Client: How does a binder cover an exposed, greasy patch while also satisfying the backbone groups and charges around it? That is the problem at this site on a Hedgehog/Intein (Hint) domain-containing protein from Alphaproteobacteria.

Target: MPILDIFDDHHNGLTGPICGGFDVTPDDATDLPQMTRGVMVGSVGDVAVVLKSGDAITLPALSPGVIYPVRITRVLATGTTASGIKGLI

Starting minibinder: GKKKYGDFLFVNLKTGEEYPDKESYKEIAEKYPEGSYNFAVAYASEENPKNALKSYKAIAKRFGKKADKSEELAEMAAAFKNLAKVAEKLLKSS

Co-folded model of the target and the binder:
Amino acid sequence: MPILDIFDDHHNGLTGPICGGFDVTPDDATDLPQMTRGVMVGSVGDVAVVLKSGDAITLPALSPGVIYPVRITRVLATGTTASGIKGLI
Amino acid sequence: GKKKYGDFLFVNLKTGEEYPDKESYKEIAEKYPEGSYNFAVAYASEENPKNALKSYKAIAKRFGKKADKSEELAEMAAAFKNLAKVAEKLLKSS
Repeated sequence: MPILDIFDDHHNGLTGPICGGFDVTPDDATDLPQMTRGVMVGSVGDVAVVLKSGDAITLPALSPGVIYPVRITRVLATGTTASGIKGLI
Repeated sequence: GKKKYGDFLFVNLKTGEEYPDKESYKEIAEKYPEGSYNFAVAYASEENPKNALKSYKAIAKRFGKKADKSEELAEMAAAFKNLAKVAEKLLKSS
């Protein structure tokens, strides 16, 4: 049975070659320091993002303790209600 | 927070194929060098498989409504459908 175990809600870069992460401050005008391979949140909420393609879209109602595998270049302040956002690389 | 390592369920986001351990992951990473993001997803779902299922489905639906406008949105809609399937299996595990 494939079972995985992550012990808390700040899941740090334990995902093989993408083991790494950074805190995100949502900002409508500033790109992230690196394009992500995933995102996590510390609180339930929406995260408005700009994808690798340039498409802007809102990820609805993200939950703590869940990894969302998206390539994001920016997290927008407008439309983001989640806190404790981490970009995974 | 401190890093913690354990066994991971790795999922190919394009196919939904599951890999039970790091050795299987290494073989697949060699095949898909740009696809390391395909391998990093499953574990957080174990603590909240119900919430993971719910949010993965919502994301798949959101991206799916725009899938005809962008190859990336289409790919991501399929990826989140596959993740929802994995989360659903975790809910059914005993």

Consultant: All structures and binding outcomes here are computed, not measured. The 94-residue binder begins with its second and third helices against target strands and loops, including Ile57, Leu59, Val66, Tyr68 and Pro69.

Client: The first round mutates binder aspartate 7 to histidine, alanine 44 to tryptophan and alanine 58 to valine. What happens?

Consultant: The predicted effect is neutral. Val58 in helix 2 settles against target Pro60, but in the loops, Trp44 only grazes target Gly65 and His7 finds no partner. Only improvements carry forward, so the start remains the working design.

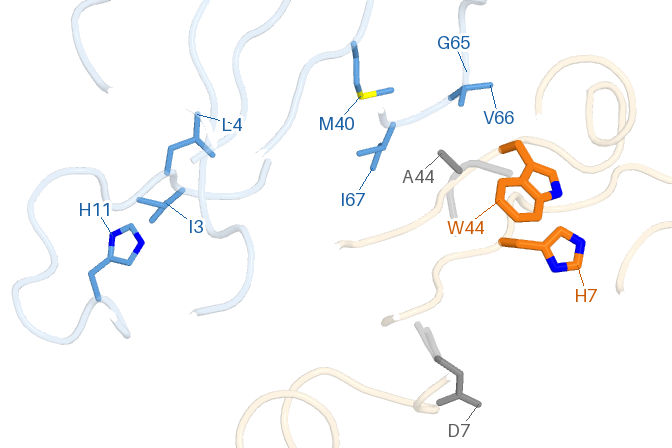
Alanine 44 to tryptophan and aspartate 7 to histidine, old side chains gray and new orange, with target residues including Leu4 and Gly65 in blue. Here and below, any dashes link polar atoms that lie close in one sampled model; the text follows the consensus of the predictions, so the two can differ.

Client: What about glutamate 34 to aspartate, tyrosine 37 to phenylalanine and glutamate 47 to lysine?

Consultant: The prediction is essentially unchanged. None of these loop and helix 2 positions steadily touches the target, before or after.

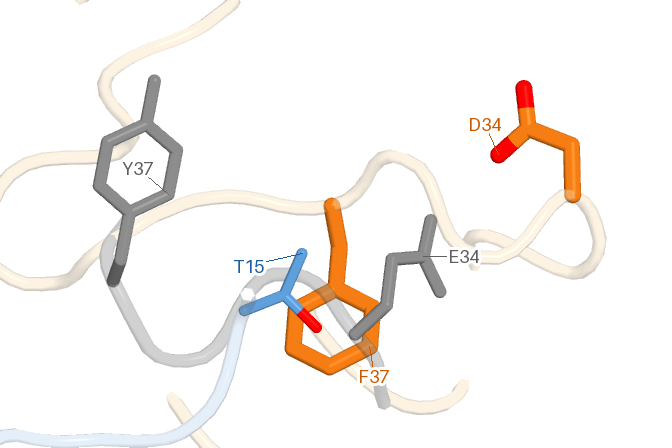
Tyrosine 37 to phenylalanine and glutamate 34 to aspartate with target Thr15, the old binder overlaid on the new pose.

Client: Leucine 9 to lysine, valine 41 to tryptophan and methionine 76 to tyrosine?

Consultant: These have a neutral predicted effect. Trp41 in strand 2 spreads across target residues including Ile67 and Pro69. Tyr76 in helix 3 keeps target Val70, adding Leu51 and a hydrogen bond to Arg71's backbone. Extra contacts need not mean improvement.

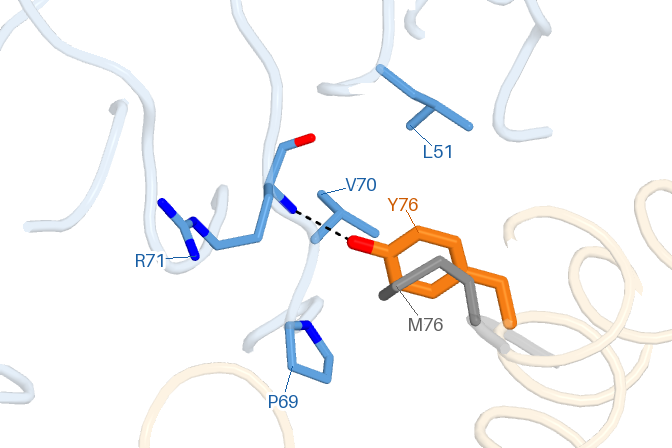
Methionine 76 to tyrosine, with target Leu51, Val70 and Arg71.

Client: Leucine 9 to glycine, serine 36 to proline and tyrosine 43 to asparagine?

Consultant: Again the prediction holds level. Loop residue Asn43 brushes target Ile67, while binder Leu13 loses target Pro69.

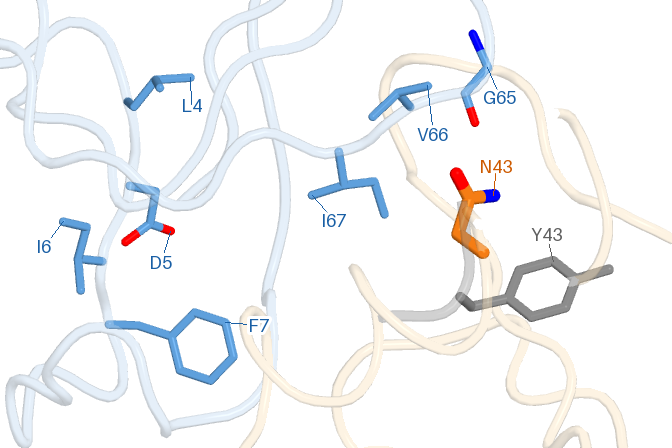
Tyrosine 43 to asparagine, with target Val66 and Ile67.

Client: How do lysine 4 to phenylalanine, aspartate 7 to tyrosine and leucine 83 to isoleucine fare?

Consultant: Their predicted effect is negative. The pose moves, yet position 83 in helix 3 still meets target Pro69 and neither loop position engages, so the contacts leave this unexplained.

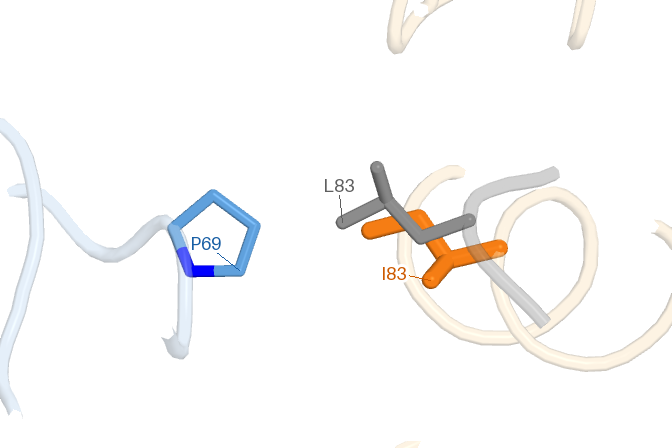
Leucine 83 to isoleucine, with target Pro69.

Client: Tyrosine 5 to methionine, valine 41 to tyrosine and alanine 44 to histidine?

Consultant: No real change is predicted. Position 41 loses its faint touch on target Ile67, His44 merely skims target Gly65, and Met5 stays unengaged.

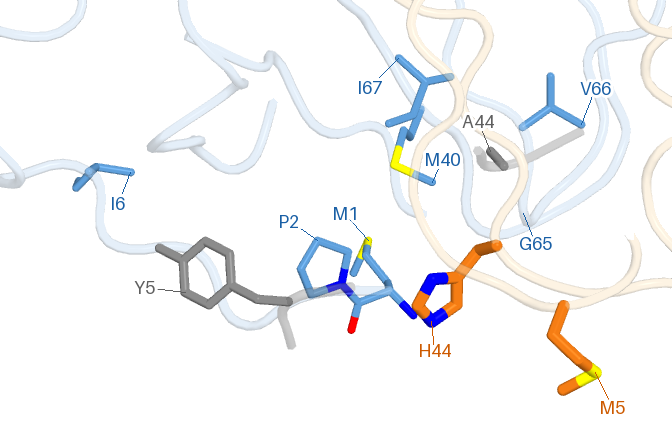
Alanine 44 to histidine and tyrosine 5 to methionine, with target Ile6 and Gly65.

Client: Phenylalanine 8 to methionine, alanine 42 to leucine and glutamate 46 to aspartate?

Consultant: This round is predicted to be neutral. Loop position 8 trades target Leu4 and Ile6 for Pro17, which binder Phe39 also reaches, perhaps an even hydrophobic exchange.

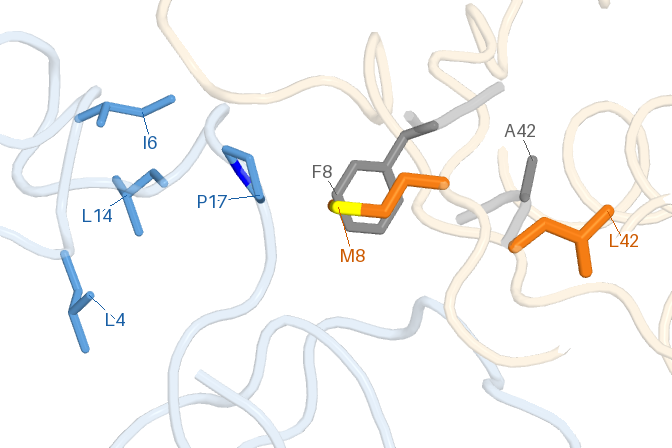
Phenylalanine 8 to methionine and alanine 42 to leucine, with target Leu4, Ile6 and Pro17.

Client: Glutamate 34 to serine, alanine 40 to isoleucine and glutamate 72 to leucine?

Consultant: The predicted effect is strongly negative, with no reliable complex. Glu72 in helix 3 hydrogen-bonds to target Ser53's side chain and backbone, which leucine cannot do. That loss may outweigh any relief of repulsion from target Asp55, though the accompanying mutations could contribute.

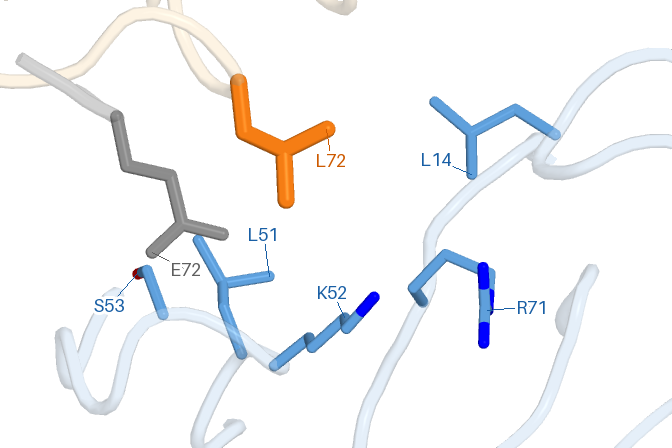
Glutamate 72 to leucine, with target Leu51 and Ser53.

Client: Lysine 3 to glutamate, leucine 9 to arginine and methionine 76 to lysine?

Consultant: A sharply negative predicted effect leaves the binder's placement uncertain. Of the replaced residues, only Met76 touches the target, at Val70. Since tyrosine is tolerated there, charge beside a hydrophobic patch is a plausible cause.

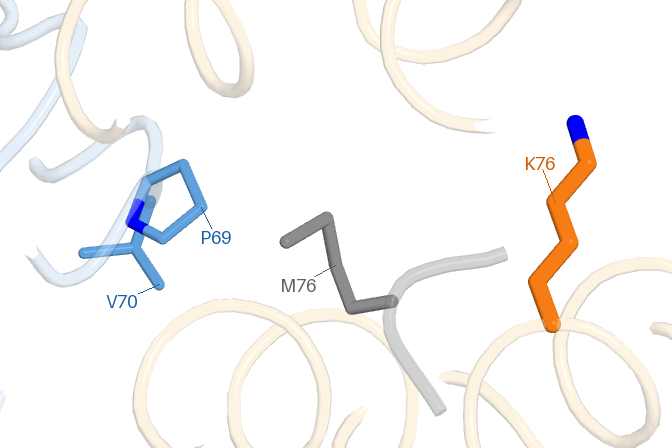
Methionine 76 to lysine overlaid on the earlier pose, with target Pro69 and Val70.

Client: Isoleucine 59 to valine and alanine 78 to isoleucine?

Consultant: The predicted effect is positive, and both enter the working design. The smaller Val59 in helix 2 keeps target Tyr68 but releases Leu62, while Ile78 has no stable contact. The binder resettles, bringing its Phe63 onto target Leu51 and its Lys66 onto target Ile57, which may explain the gain.

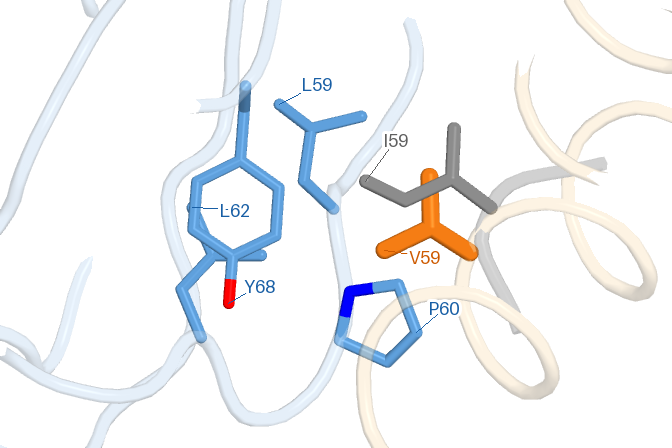
Isoleucine 59 to valine, with target Leu62 and Tyr68.

Client: Phenylalanine 39 to histidine, tyrosine 56 to alanine and leucine 73 to glutamine?

Consultant: Strongly negative, by prediction, and no convincing pose emerges. Tyr56 in helix 2 lies against target Val66 and Tyr68 and hydrogen-bonds to Ile67's backbone. Alanine lacks both ring and hydroxyl, although making positions 39 and 73 polar may also hurt.

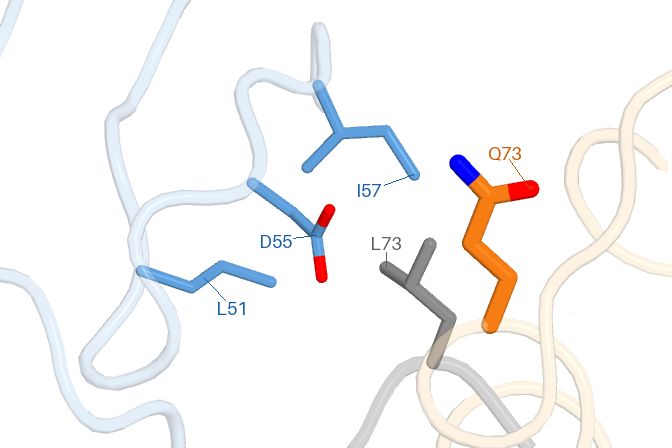
Leucine 73 to glutamine overlaid on the earlier pose, with target Leu51, Asp55 and Ile57.

Client: Glycine 35 to tyrosine, tyrosine 56 to asparagine and lysine 66 to phenylalanine?

Consultant: Another large negative effect is predicted, without a dependable pose. Asparagine can hydrogen-bond but probably lacks the reach and surface of Tyr56. Replacing Lys66, which rests on target Ile57, complicates that reading.

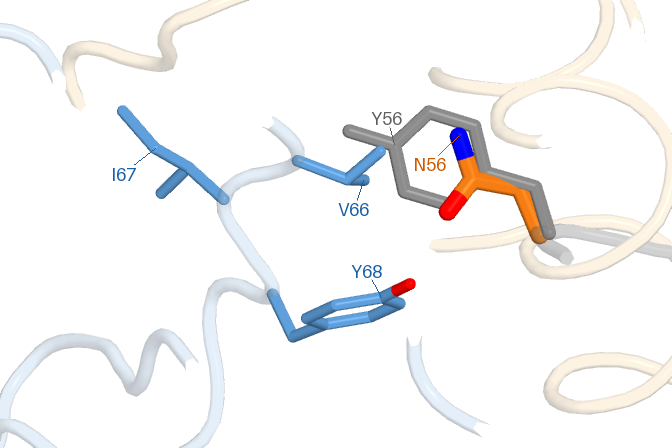
Tyrosine 56 to asparagine overlaid on the earlier pose, with target Val66, Ile67 and Tyr68.

Client: Tyrosine 5 to glutamine, phenylalanine 10 to histidine and lysine 66 to glutamate?

Consultant: Together they are neutral in the prediction. Position 66 lets go of target Ile57, and binder Arg62 loses its hydrogen bond to target Thr58's backbone, so both contacts appear dispensable.

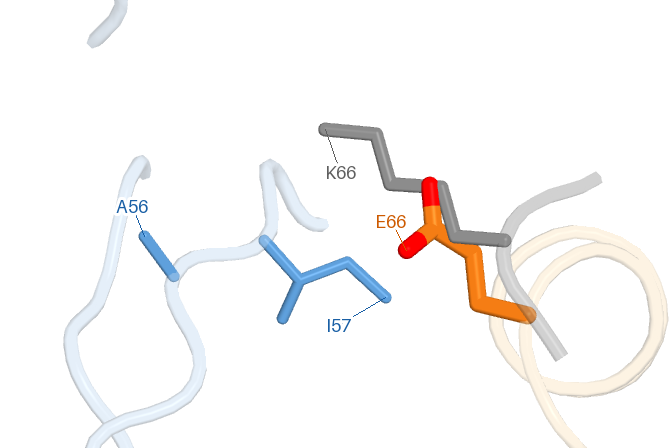
Lysine 66 to glutamate, with target Ala56 and Ile57.

Client: Phenylalanine 8 to proline, asparagine 48 to isoleucine and proline 49 to alanine?

Consultant: Here the predicted effect is positive, so the working design takes all three. Ile48 in helix 2 rests on target Gly65, whereas asparagine only grazes target Pro64; glycine's exposed backbone may suit a nonpolar cover. Binder Lys66 gains a hydrogen bond to target Ala56's backbone. Positions 8 and 49 lack steady contacts in both designs but could alter backbone shape.

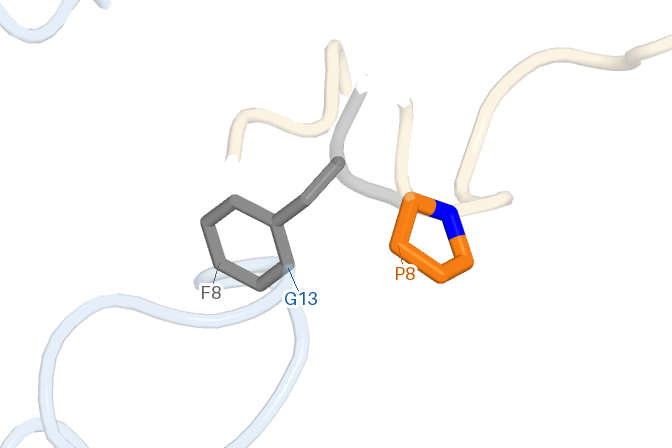
Phenylalanine 8 to proline with target Gly13, the old binder overlaid on the new pose.

Client: Lysine 22 to glutamate, asparagine 38 to tyrosine and arginine 62 to glutamate?

Consultant: The predicted effect is neutral. Glu62 in helix 2 retains target Pro60 while giving up Ile57 and the Thr58 bond. The other two have no lasting contact.

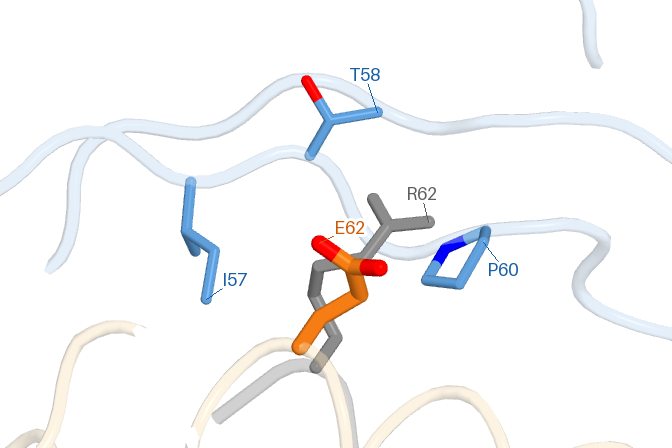
Arginine 62 to glutamate, with target Ile57, Thr58 and Pro60.

Client: And lysine 22 to glutamate and arginine 62 to glutamate with leucine 73 to methionine?

Consultant: That also comes out neutral in prediction. Met73 in helix 3 extends beyond target Asp55 to Leu51 and Ile57, and new hydrogen bonds form elsewhere. Binder Ser70 loses its bond to target Asp55, possibly offsetting those gains.

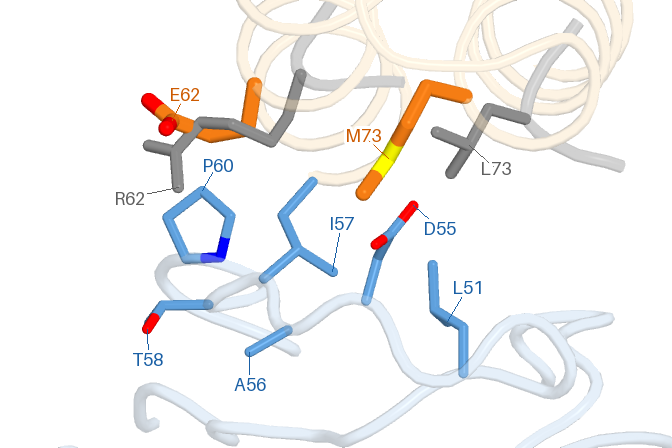
Leucine 73 to methionine and arginine 62 to glutamate, with target Leu51, Asp55, Ile57 and Pro60.

Client: Lysine 22 to glutamate, serine 36 to aspartate and serine 94 to glutamine?

Consultant: A positive predicted effect carries these into the working design. Loop position 36, previously unengaged, forms salt bridges with target Lys52 and Arg71, although binder Val59 leaves target Tyr68. Charge pairing is the likeliest explanation, since Glu22 and Gln94 find no target partner, but Asp36 is not tested alone.

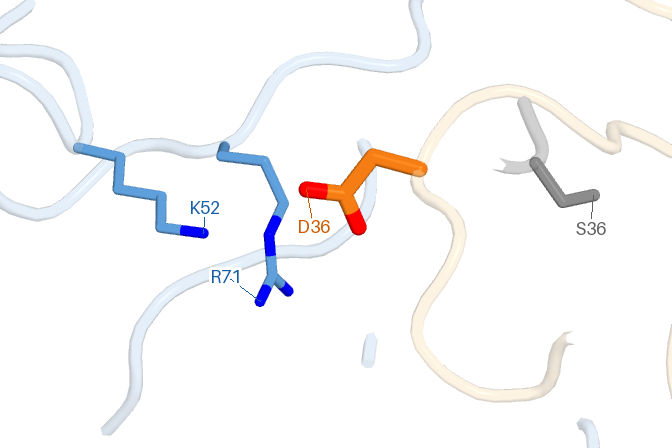
Serine 36 to aspartate with target Lys52 and Arg71, the old binder overlaid on the new pose.

Client: Serine 55 to glutamate and leucine 83 to tryptophan?

Consultant: The predicted effect is strongly negative. Glu55 in helix 2 still hydrogen-bonds to target Tyr68, and Trp83 still meets target Pro69. Despite some new packing, binder Ile48, Arg62 and Phe63 lose target Gly65, Ile57 and Leu51, respectively. The bulkier side chains may lever the helices out of place.

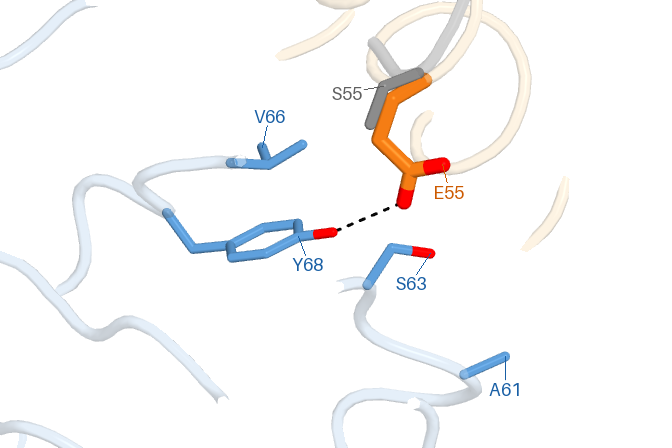
Serine 55 to glutamate with target Val66 and Tyr68, the old binder overlaid on the new pose.

Client: Aspartate 36 to tyrosine and tyrosine 56 to arginine?

Consultant: The prediction turns heavily negative, with no trustworthy pose. Tyr36 cannot form the salt bridges, and Arg56 would put a charge against target Val66 and Tyr68. Either could be responsible.

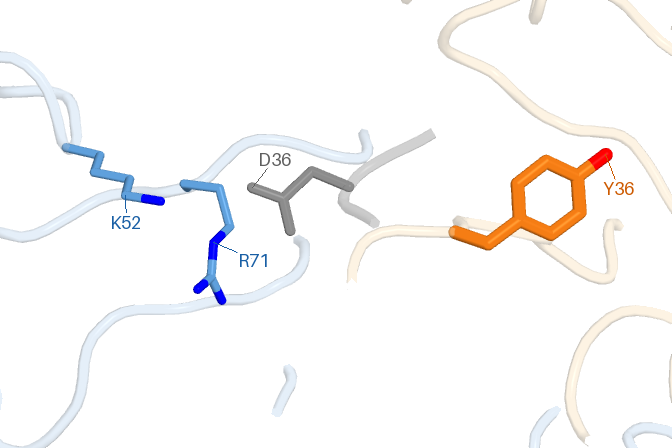
Aspartate 36 to tyrosine overlaid on the earlier pose, with target Lys52 and Arg71.

Client: Which design is best overall?

Consultant: The working design from round 17, which also carries the mutations of rounds 10 and 14. Its interface is confidently modelled, and its predicted binding is far better than the start's.

Final sequence: GKKKYGDPLFVNLKTGEEYPDEESYKEIAEKYPEGDYNFAVAYASEEIAKNALKSYKAVAKRFGKKADKSEELAEMAIAFKNLAKVAEKLLKSQ

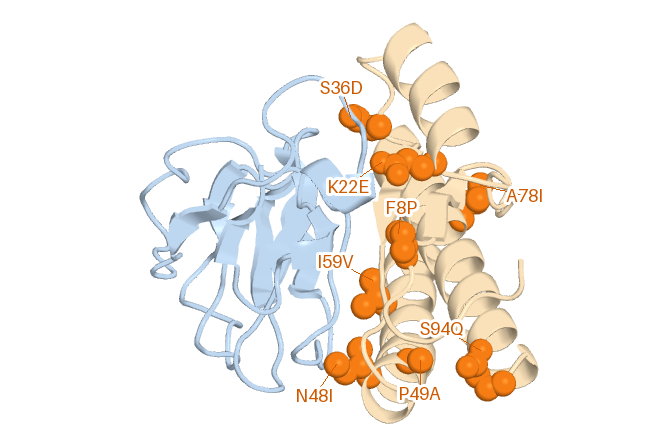
The final complex, target pale blue and binder pale orange, with side chains that differ from the start as orange spheres.

Client: So what does this target want?

Consultant: The predictions favor an aromatic center: binder Tyr56 against target Val66 and Tyr68, Phe63 against target Leu51, Ile57 and Leu59, and Phe80 against target Tyr68 through Val70. Those phenylalanines are never mutated, so their case rests on contacts alone. Nonpolar Ile48 and Leu83 extend the cover to target Gly65 and Pro69.

Around that center, they favor matched polar groups: a small Ser55 bonding to target Tyr68, Glu72 bonding to target Ser53, and acidic Asp36 facing target Lys52 and Arg71. With the caution that these mutations come in groups, they argue against losing the binder's ring at 56 or its acids at 36 and 72, placing a positive charge at 76, or enlarging 55 and 83 together.